Interviewer: Which surface of the target does the binder cover?

Designer: The target is bacterial small ribosomal subunit protein bS6, and the nanobody covers a face of its beta sheet and an adjoining loop, where hydrophobic and charged side chains mingle. All structures and outcomes here are computed, and none is confirmed by experiment.

Interviewer: The target sequence is: MRYYETIFIVHPNLNEEECKEVVRKFGGLLERYKGALVKVEEWGNQRLAYQVKKSDRGHFVLMGFCADPGLVPEFERDLKLDDRVLKFQTVKVSDHADPNEMIQKQNEGKKQEVSEAPAALPSEVPAEQPAEEVKADVRQE

The starting nanobody, numbered sequentially rather than by an antibody scheme, is: QVQLQESGGGLVQPGGSLRLSCAASGTLASILLIGWYRQAPGKERELVASILSDGFAAYAESVEGRFTISRDNVKNTLYLQMNSLKPEDTAMYYCRDMSRNSWGQGTQVTVSS

A model of the two together, with the target as the first chain:
Amino acid sequence: MRYYETIFIVHPNLNEEECKEVVRKFGGLLERYKGALVKVEEWGNQRLAYQVKKSDRGHFVLMGFCADPGLVPEFERDLKLDDRVLKFQTVKVSDHADPNEMIQKQNEGKKQEVSEAPAALPSEVPAEQPAEEVKADVRQE
Amino acid sequence: QVQLQESGGGLVQPGGSLRLSCAASGTLASILLIGWYRQAPGKERELVASILSDGFAAYAESVEGRFTISRDNVKNTLYLQMNSLKPEDTAMYYCRDMSRNSWGQGTQVTVSS
């Protein structure tokens, strides 16, 4: 398998639940197409340099996944057909990747989650807390 | 591993301009999303601008209209054109391969009258 990364930009008008549904849809499609989802990162709303489908903002989502090359055209076709997706782009990161090693490496370097089959949400309230006080800028000088 | 090296920082007066460069030792075109961050003393790093491999860019609101990010995949170089600089733009500027969490060493920008 090869390792790919796809970024897609979700319409900013979607609320948090609707955005999670988009993420869930495309994660499920990767698995249906026999790919292996390695990571999902949400990079939040950003101001676009120019409008895309009449939007000047979008919510950025990164998916890293292992797949055979034939998956990528099908995945991108589904992204293109979804009106909630403003834009997407895929790059091949590695010609050779083991899904189990990539997933294991990602989990060791990241959060400890309880991603068990049933999304029993309020499961772990570890001390995670809000490391994302992303105050990107200051409005004073 | 891809290594990133920033340059082009310096001292500039308010209203002035600077152009930052970030040289990549590997193939820039294979980096899906790369961007510029800045960190002022005692503050957290903040995203300033990012650009996709196809040239599509996004900006923080604080710099919109003043900064322009660009990439040259042939020269493997990322640029940040900074115009109308303000004292609050004073910071260490880093380029980052956002997918792999790879950072450059930083270049200092100081805006003071």

Each mutant builds on the best design so far. Could F56Y, in CDR2, weaken the interaction?

Designer: Yes, it is predicted to. Phe56 lies against the target's Ile9, Leu48, Tyr50, Val52 and Lys87, whereas the tyrosine mutant cannot be placed reliably. A hydroxyl may be costly to bury in such nonpolar surroundings.

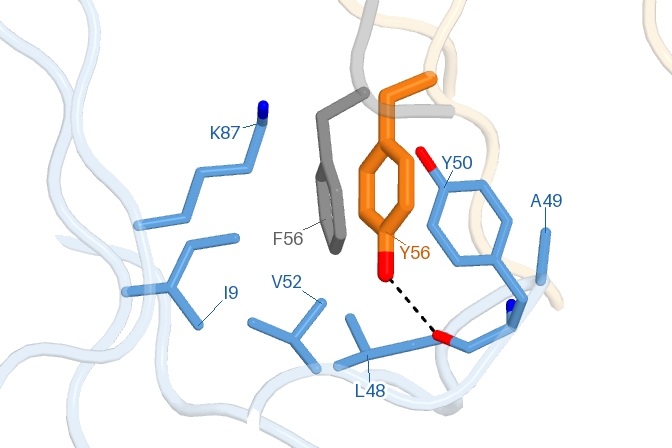
F56Y, with the old side chain gray, the new one orange, and target residues including Ile9, Leu48 and Tyr50 blue. The close-ups each come from a single predicted structure, whose polar contacts are dashed; only those that persist from model to model count as bonds in the text.

Interviewer: My colleague thinks D54R, also in CDR2, binds more poorly. Is that true?

Designer: The prediction agrees. Asp54 forms a salt bridge with target Lys87 and touches Gln89. With arginine, no dependable binding arrangement emerges, plausibly because attraction to that lysine becomes repulsion.

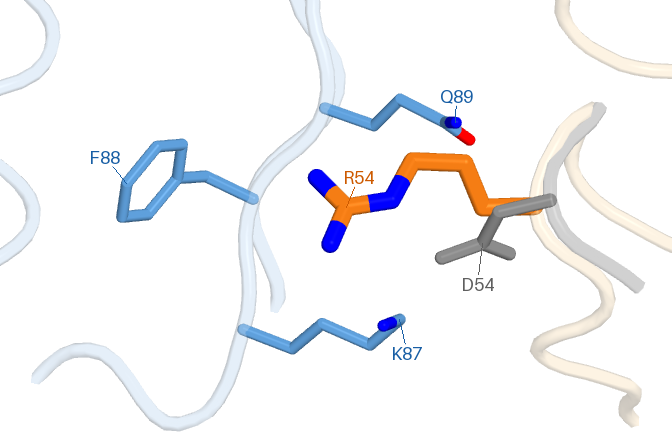
D54R beside target Lys87, Phe88 and Gln89.

Interviewer: Would ordering R100Y, in CDR3, give me a better binder?

Designer: No, a worse one is expected. Arg100 pairs with target Glu5, a salt bridge that neutral tyrosine cannot make. That loss may explain why the mutant's placement is uncertain.

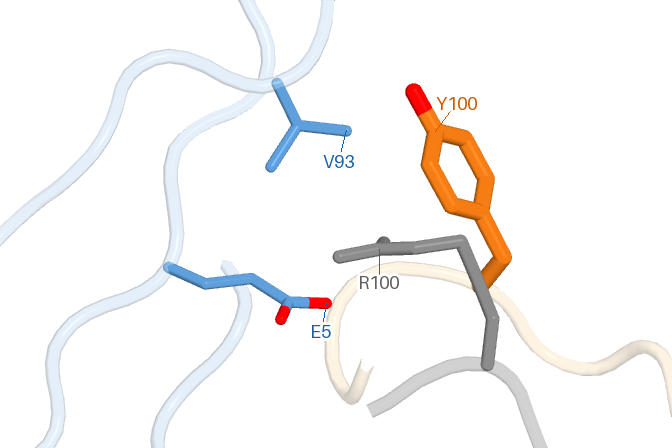
R100Y with target Glu5 and Val93.

Interviewer: Does L33M, in CDR1, gain or lose affinity?

Designer: It gains predicted affinity and is carried forward. Leu33 touches target Trp43, while methionine also reaches Ile7 and Phe60 as the binder shifts. Its longer, flexible chain may fit this hydrophobic patch better.

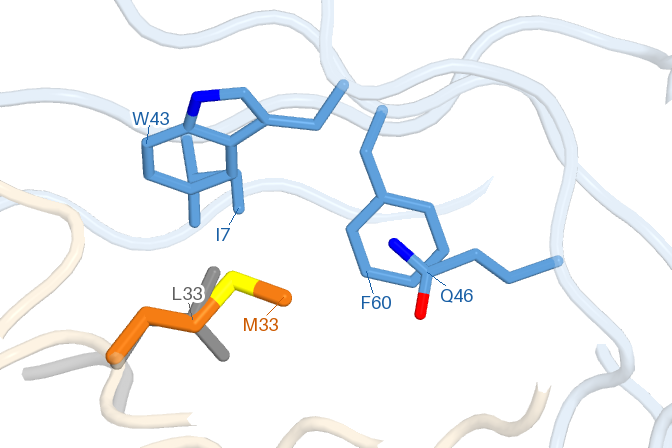
L33M among target Ile7, Trp43 and Phe60.

Interviewer: Could S53I, in CDR2, weaken the interaction?

Designer: Unlikely; it is predicted to strengthen it, so it stays. Serine's hydrogen bond to target Gln89 gives way to isoleucine packing against Gln89 and Val91, suggesting that nonpolar coverage is worth more here. The binder also moves: its Glu61 gains a salt bridge with target Arg47, while its Arg100 approaches the target's like-charged Lys39.

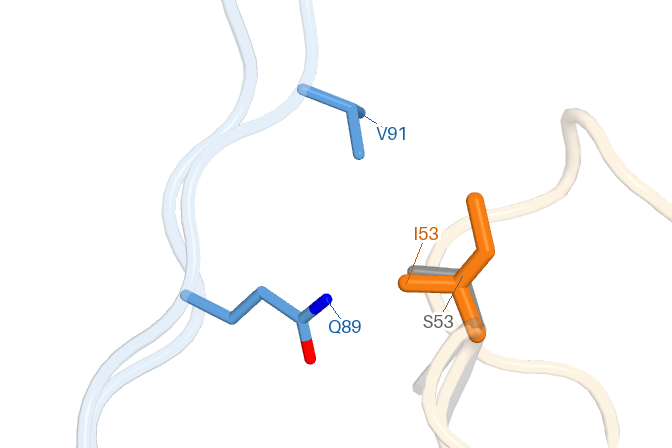
S53I with target Gln89 and Val91.

Interviewer: My colleague expects A57V, in CDR2, to bind more poorly. Your opinion?

Designer: It does in the prediction. Valine keeps the backbone hydrogen bond to target Ala49 and adds packing there, but the binder shifts and its Glu61 loses target Arg47. The branched side chain may cost more through that movement than it gains locally.

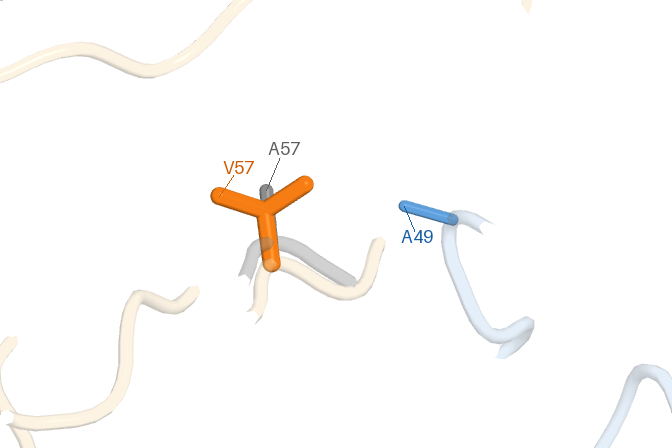
A57V beside target Ala49.

Interviewer: Would ordering L52T/D54T, both in CDR2, improve on what I have?

Designer: No, predicted binding is far worse. Leu52 contacts target Ile7 and Lys87, and Asp54 pairs with that lysine. The double mutant has no trustworthy placement. Losing hydrophobic bulk, charge or both could be responsible.

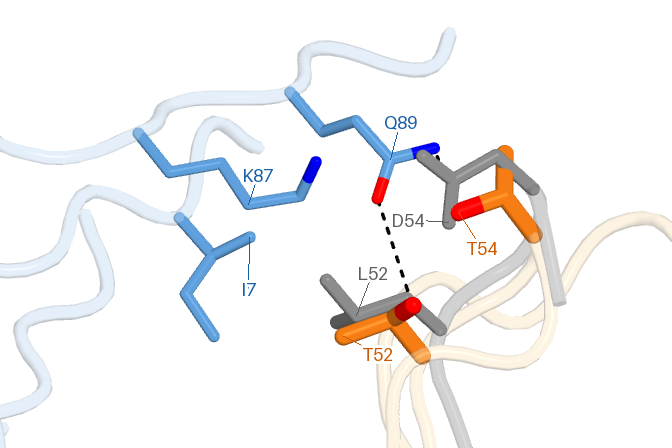
L52T/D54T with target Ile7, Lys87 and Gln89.

Interviewer: Explain whether F56L/A57K gains or loses affinity.

Designer: It gains computed affinity, and both mutations enter the best design so far. Leu56 keeps target Leu48, Tyr50 and Lys87 but gives up Ile9 and Val52, while Lys57 retains the backbone bond to Ala49. As the binder resettles, its Leu52 reaches target Gln89, its Ile53 leaves Val91 and its Ala58 leaves Leu48. These contacts do not readily explain the gain.

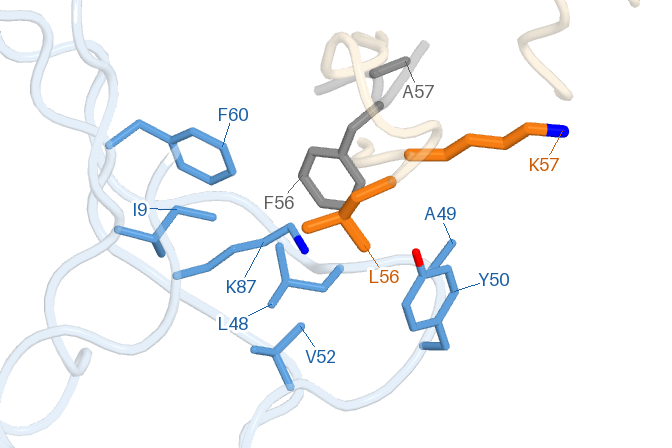
F56L/A57K with target Leu48, Ala49, Tyr50 and Lys87.

Interviewer: Could reverting one of them, with K57A, weaken the interaction?

Designer: Unlikely; predicted binding stays similar, and Lys57 remains. Despite a shift, either residue bonds to target Ala49 through its backbone. This suggests that F56L supplies the preceding gain.

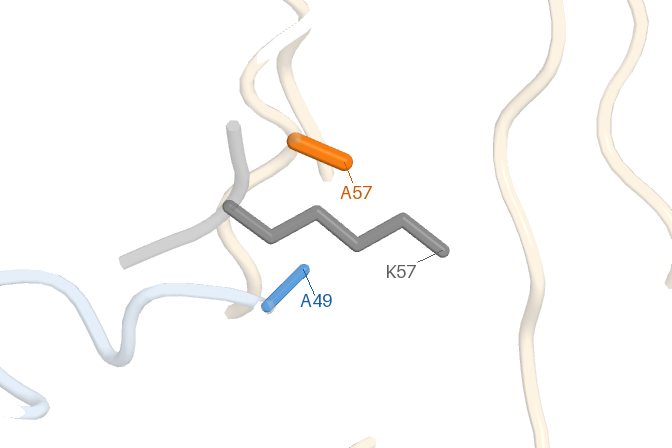
K57A beside target Ala49.

Interviewer: Is it true, as my colleague thinks, that S99Q in CDR3 binds more poorly?

Designer: Yes, far more poorly by prediction. Ser99 hydrogen bonds to target Glu5, bonds through its backbone to Lys39 and touches Leu62. Glutamine keeps only the Glu5 bond, and the binder's Arg100 loses its Glu5 salt bridge while moving away from Lys39. The longer side chain probably displaces the loop.

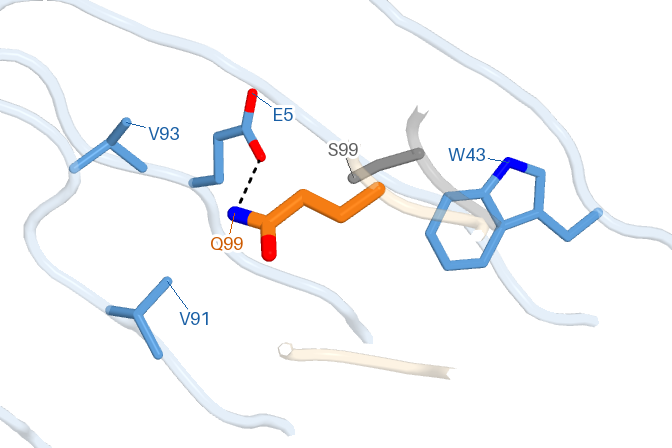
S99Q with target Glu5, Trp43, Val91 and Val93.

Interviewer: Would ordering L32H/L56A, spanning CDR1 and CDR2, give me a better binder?

Designer: No, a much worse one is expected. Leu32 rests on target Glu5, Ile7, Gln89 and Val91, and Leu56 on Leu48, Tyr50 and Lys87. The mutant finds no convincing fit. Histidine adds polarity and alanine removes bulk, so either could spoil the packing.

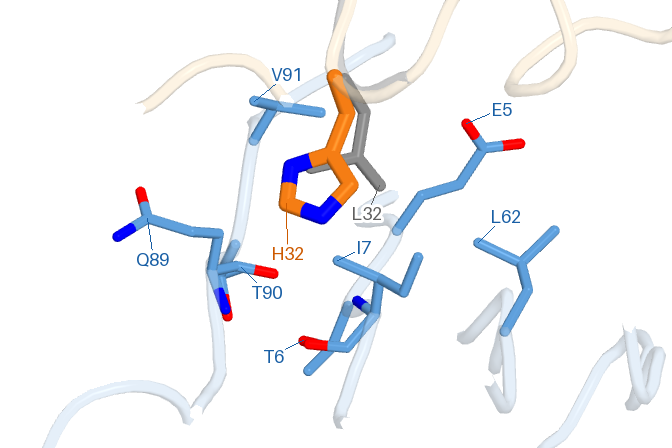
L32H with target Glu5, Ile7, Gln89 and Val91.

Interviewer: Does going back with M33L gain or lose affinity?

Designer: It loses predicted affinity. Leucine now touches the same target residues as methionine, Ile7, Trp43 and Phe60, and the binder's shift even takes its Arg100 away from target Lys39. The contacts leave the loss unexplained, though both comparisons favor methionine.

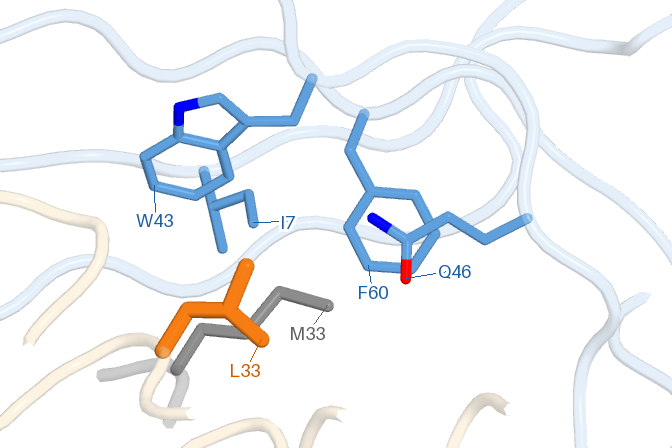
M33L among target Ile7, Trp43 and Phe60.

Interviewer: Could L32Y weaken the interaction?

Designer: Yes, severely, according to the prediction. Leucine's seat on target Glu5, Ile7, Gln89 and Val91 gives way to an uncertain arrangement of the complex. The site may lack room for a large, rigid ring with a polar tip.

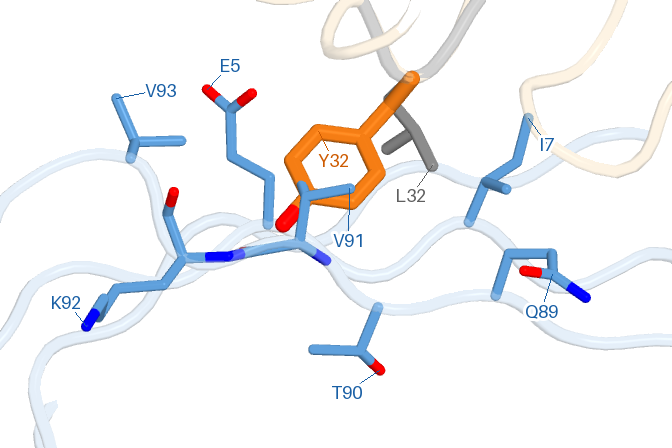
L32Y with target Glu5, Ile7, Gln89 and Val91.

Interviewer: My colleague suspects S99P binds more poorly. Do you agree?

Designer: No, it is modelled to bind more strongly, and it is kept. Proline surrenders serine's hydrogen bond to target Glu5, but preserves the backbone bond to Lys39 and the Leu62 contact, and adds Trp43. With the binder repositioned, its Asn101 hydrogen bonds to target Glu113. A compact ring may add packing while steadying the loop.

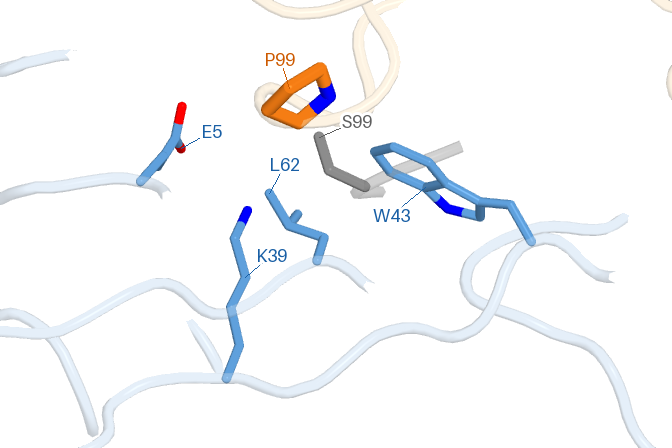
S99P with target Glu5, Lys39, Trp43 and Leu62.

Interviewer: Would ordering K57A on this background give me a better binder?

Designer: No, an equivalent one is predicted, so Lys57 stays. The binder moves, but the bond to target Ala49 again survives, implying that the lysine side chain contributes little.

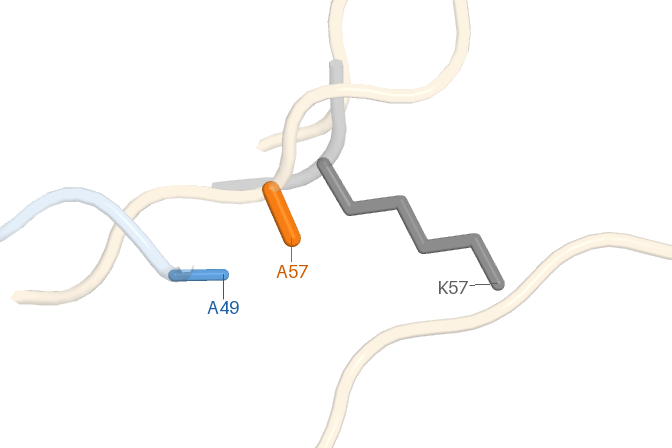
K57A next to target Ala49.

Interviewer: Explain whether A58Y, in CDR2, gains or loses affinity.

Designer: It loses a great deal of predicted affinity. Ala58 sits against target Gln46 and Phe60, whereas tyrosine meets Gln46 and Arg47. The binder's Tyr59 loses its backbone bond to target Arg47, and its Glu61 loses a salt bridge with target Arg57. New contacts from binder Leu32 to target Thr6 and binder Tyr59 to target Ala49 do not compensate. The ring probably pries the paired backbones apart.

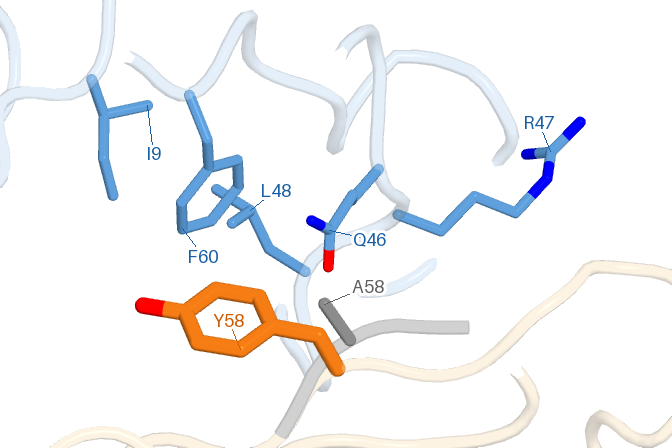
A58Y with target Gln46, Arg47 and Phe60.

Interviewer: Which design comes out best overall?

Designer: L33M/S53I/F56L/A57K/S99P, which has a confidently modelled interface and is predicted to bind far better than the start. Its sequence is: QVQLQESGGGLVQPGGSLRLSCAASGTLASILMIGWYRQAPGKERELVASILIDGLKAYAESVEGRFTISRDNVKNTLYLQMNSLKPEDTAMYYCRDMPRNSWGQGTQVTVSS

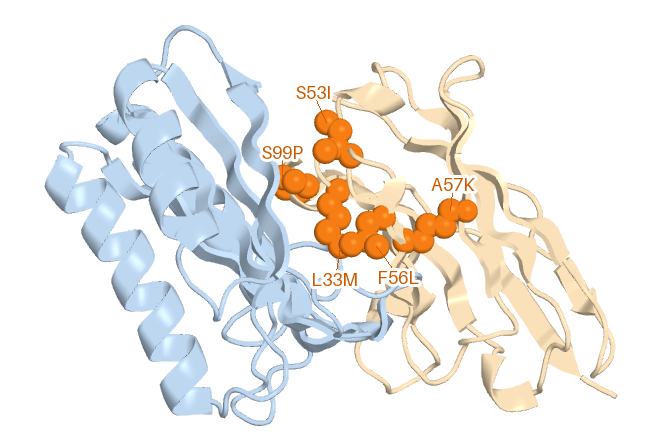
The final complex, with the target pale blue, the binder pale orange and side chains that differ from the start as orange spheres.

Interviewer: What does this target want from a binder?

Designer: The predictions favor nonaromatic, hydrophobic side chains over the sheet and loop: binder Leu32 on target Ile7 and Val91, Met33 on Trp43 and Phe60, Leu52 and Ile53 around Gln89, Leu56 on Leu48 and Tyr50, and Pro99 on Trp43 and Leu62.

Around that packing, they favor complementary charge, notably binder Asp54 opposite target Lys87, and backbone bonds from binder positions 57 and 59 to target Ala49 and Arg47, with small Ala58 between them. In the binder, position 57 accepts lysine or alanine, and arginine beats tyrosine at 100, although Arg100's salt bridge is absent from the final interface.

They disfavor tyrosine at binder positions 32, 56 and 58, arginine at 54, valine at 57 and glutamine at 99. Above all, they argue against extra bulk that gains a local contact at the expense of nearby backbone bonds and salt bridges.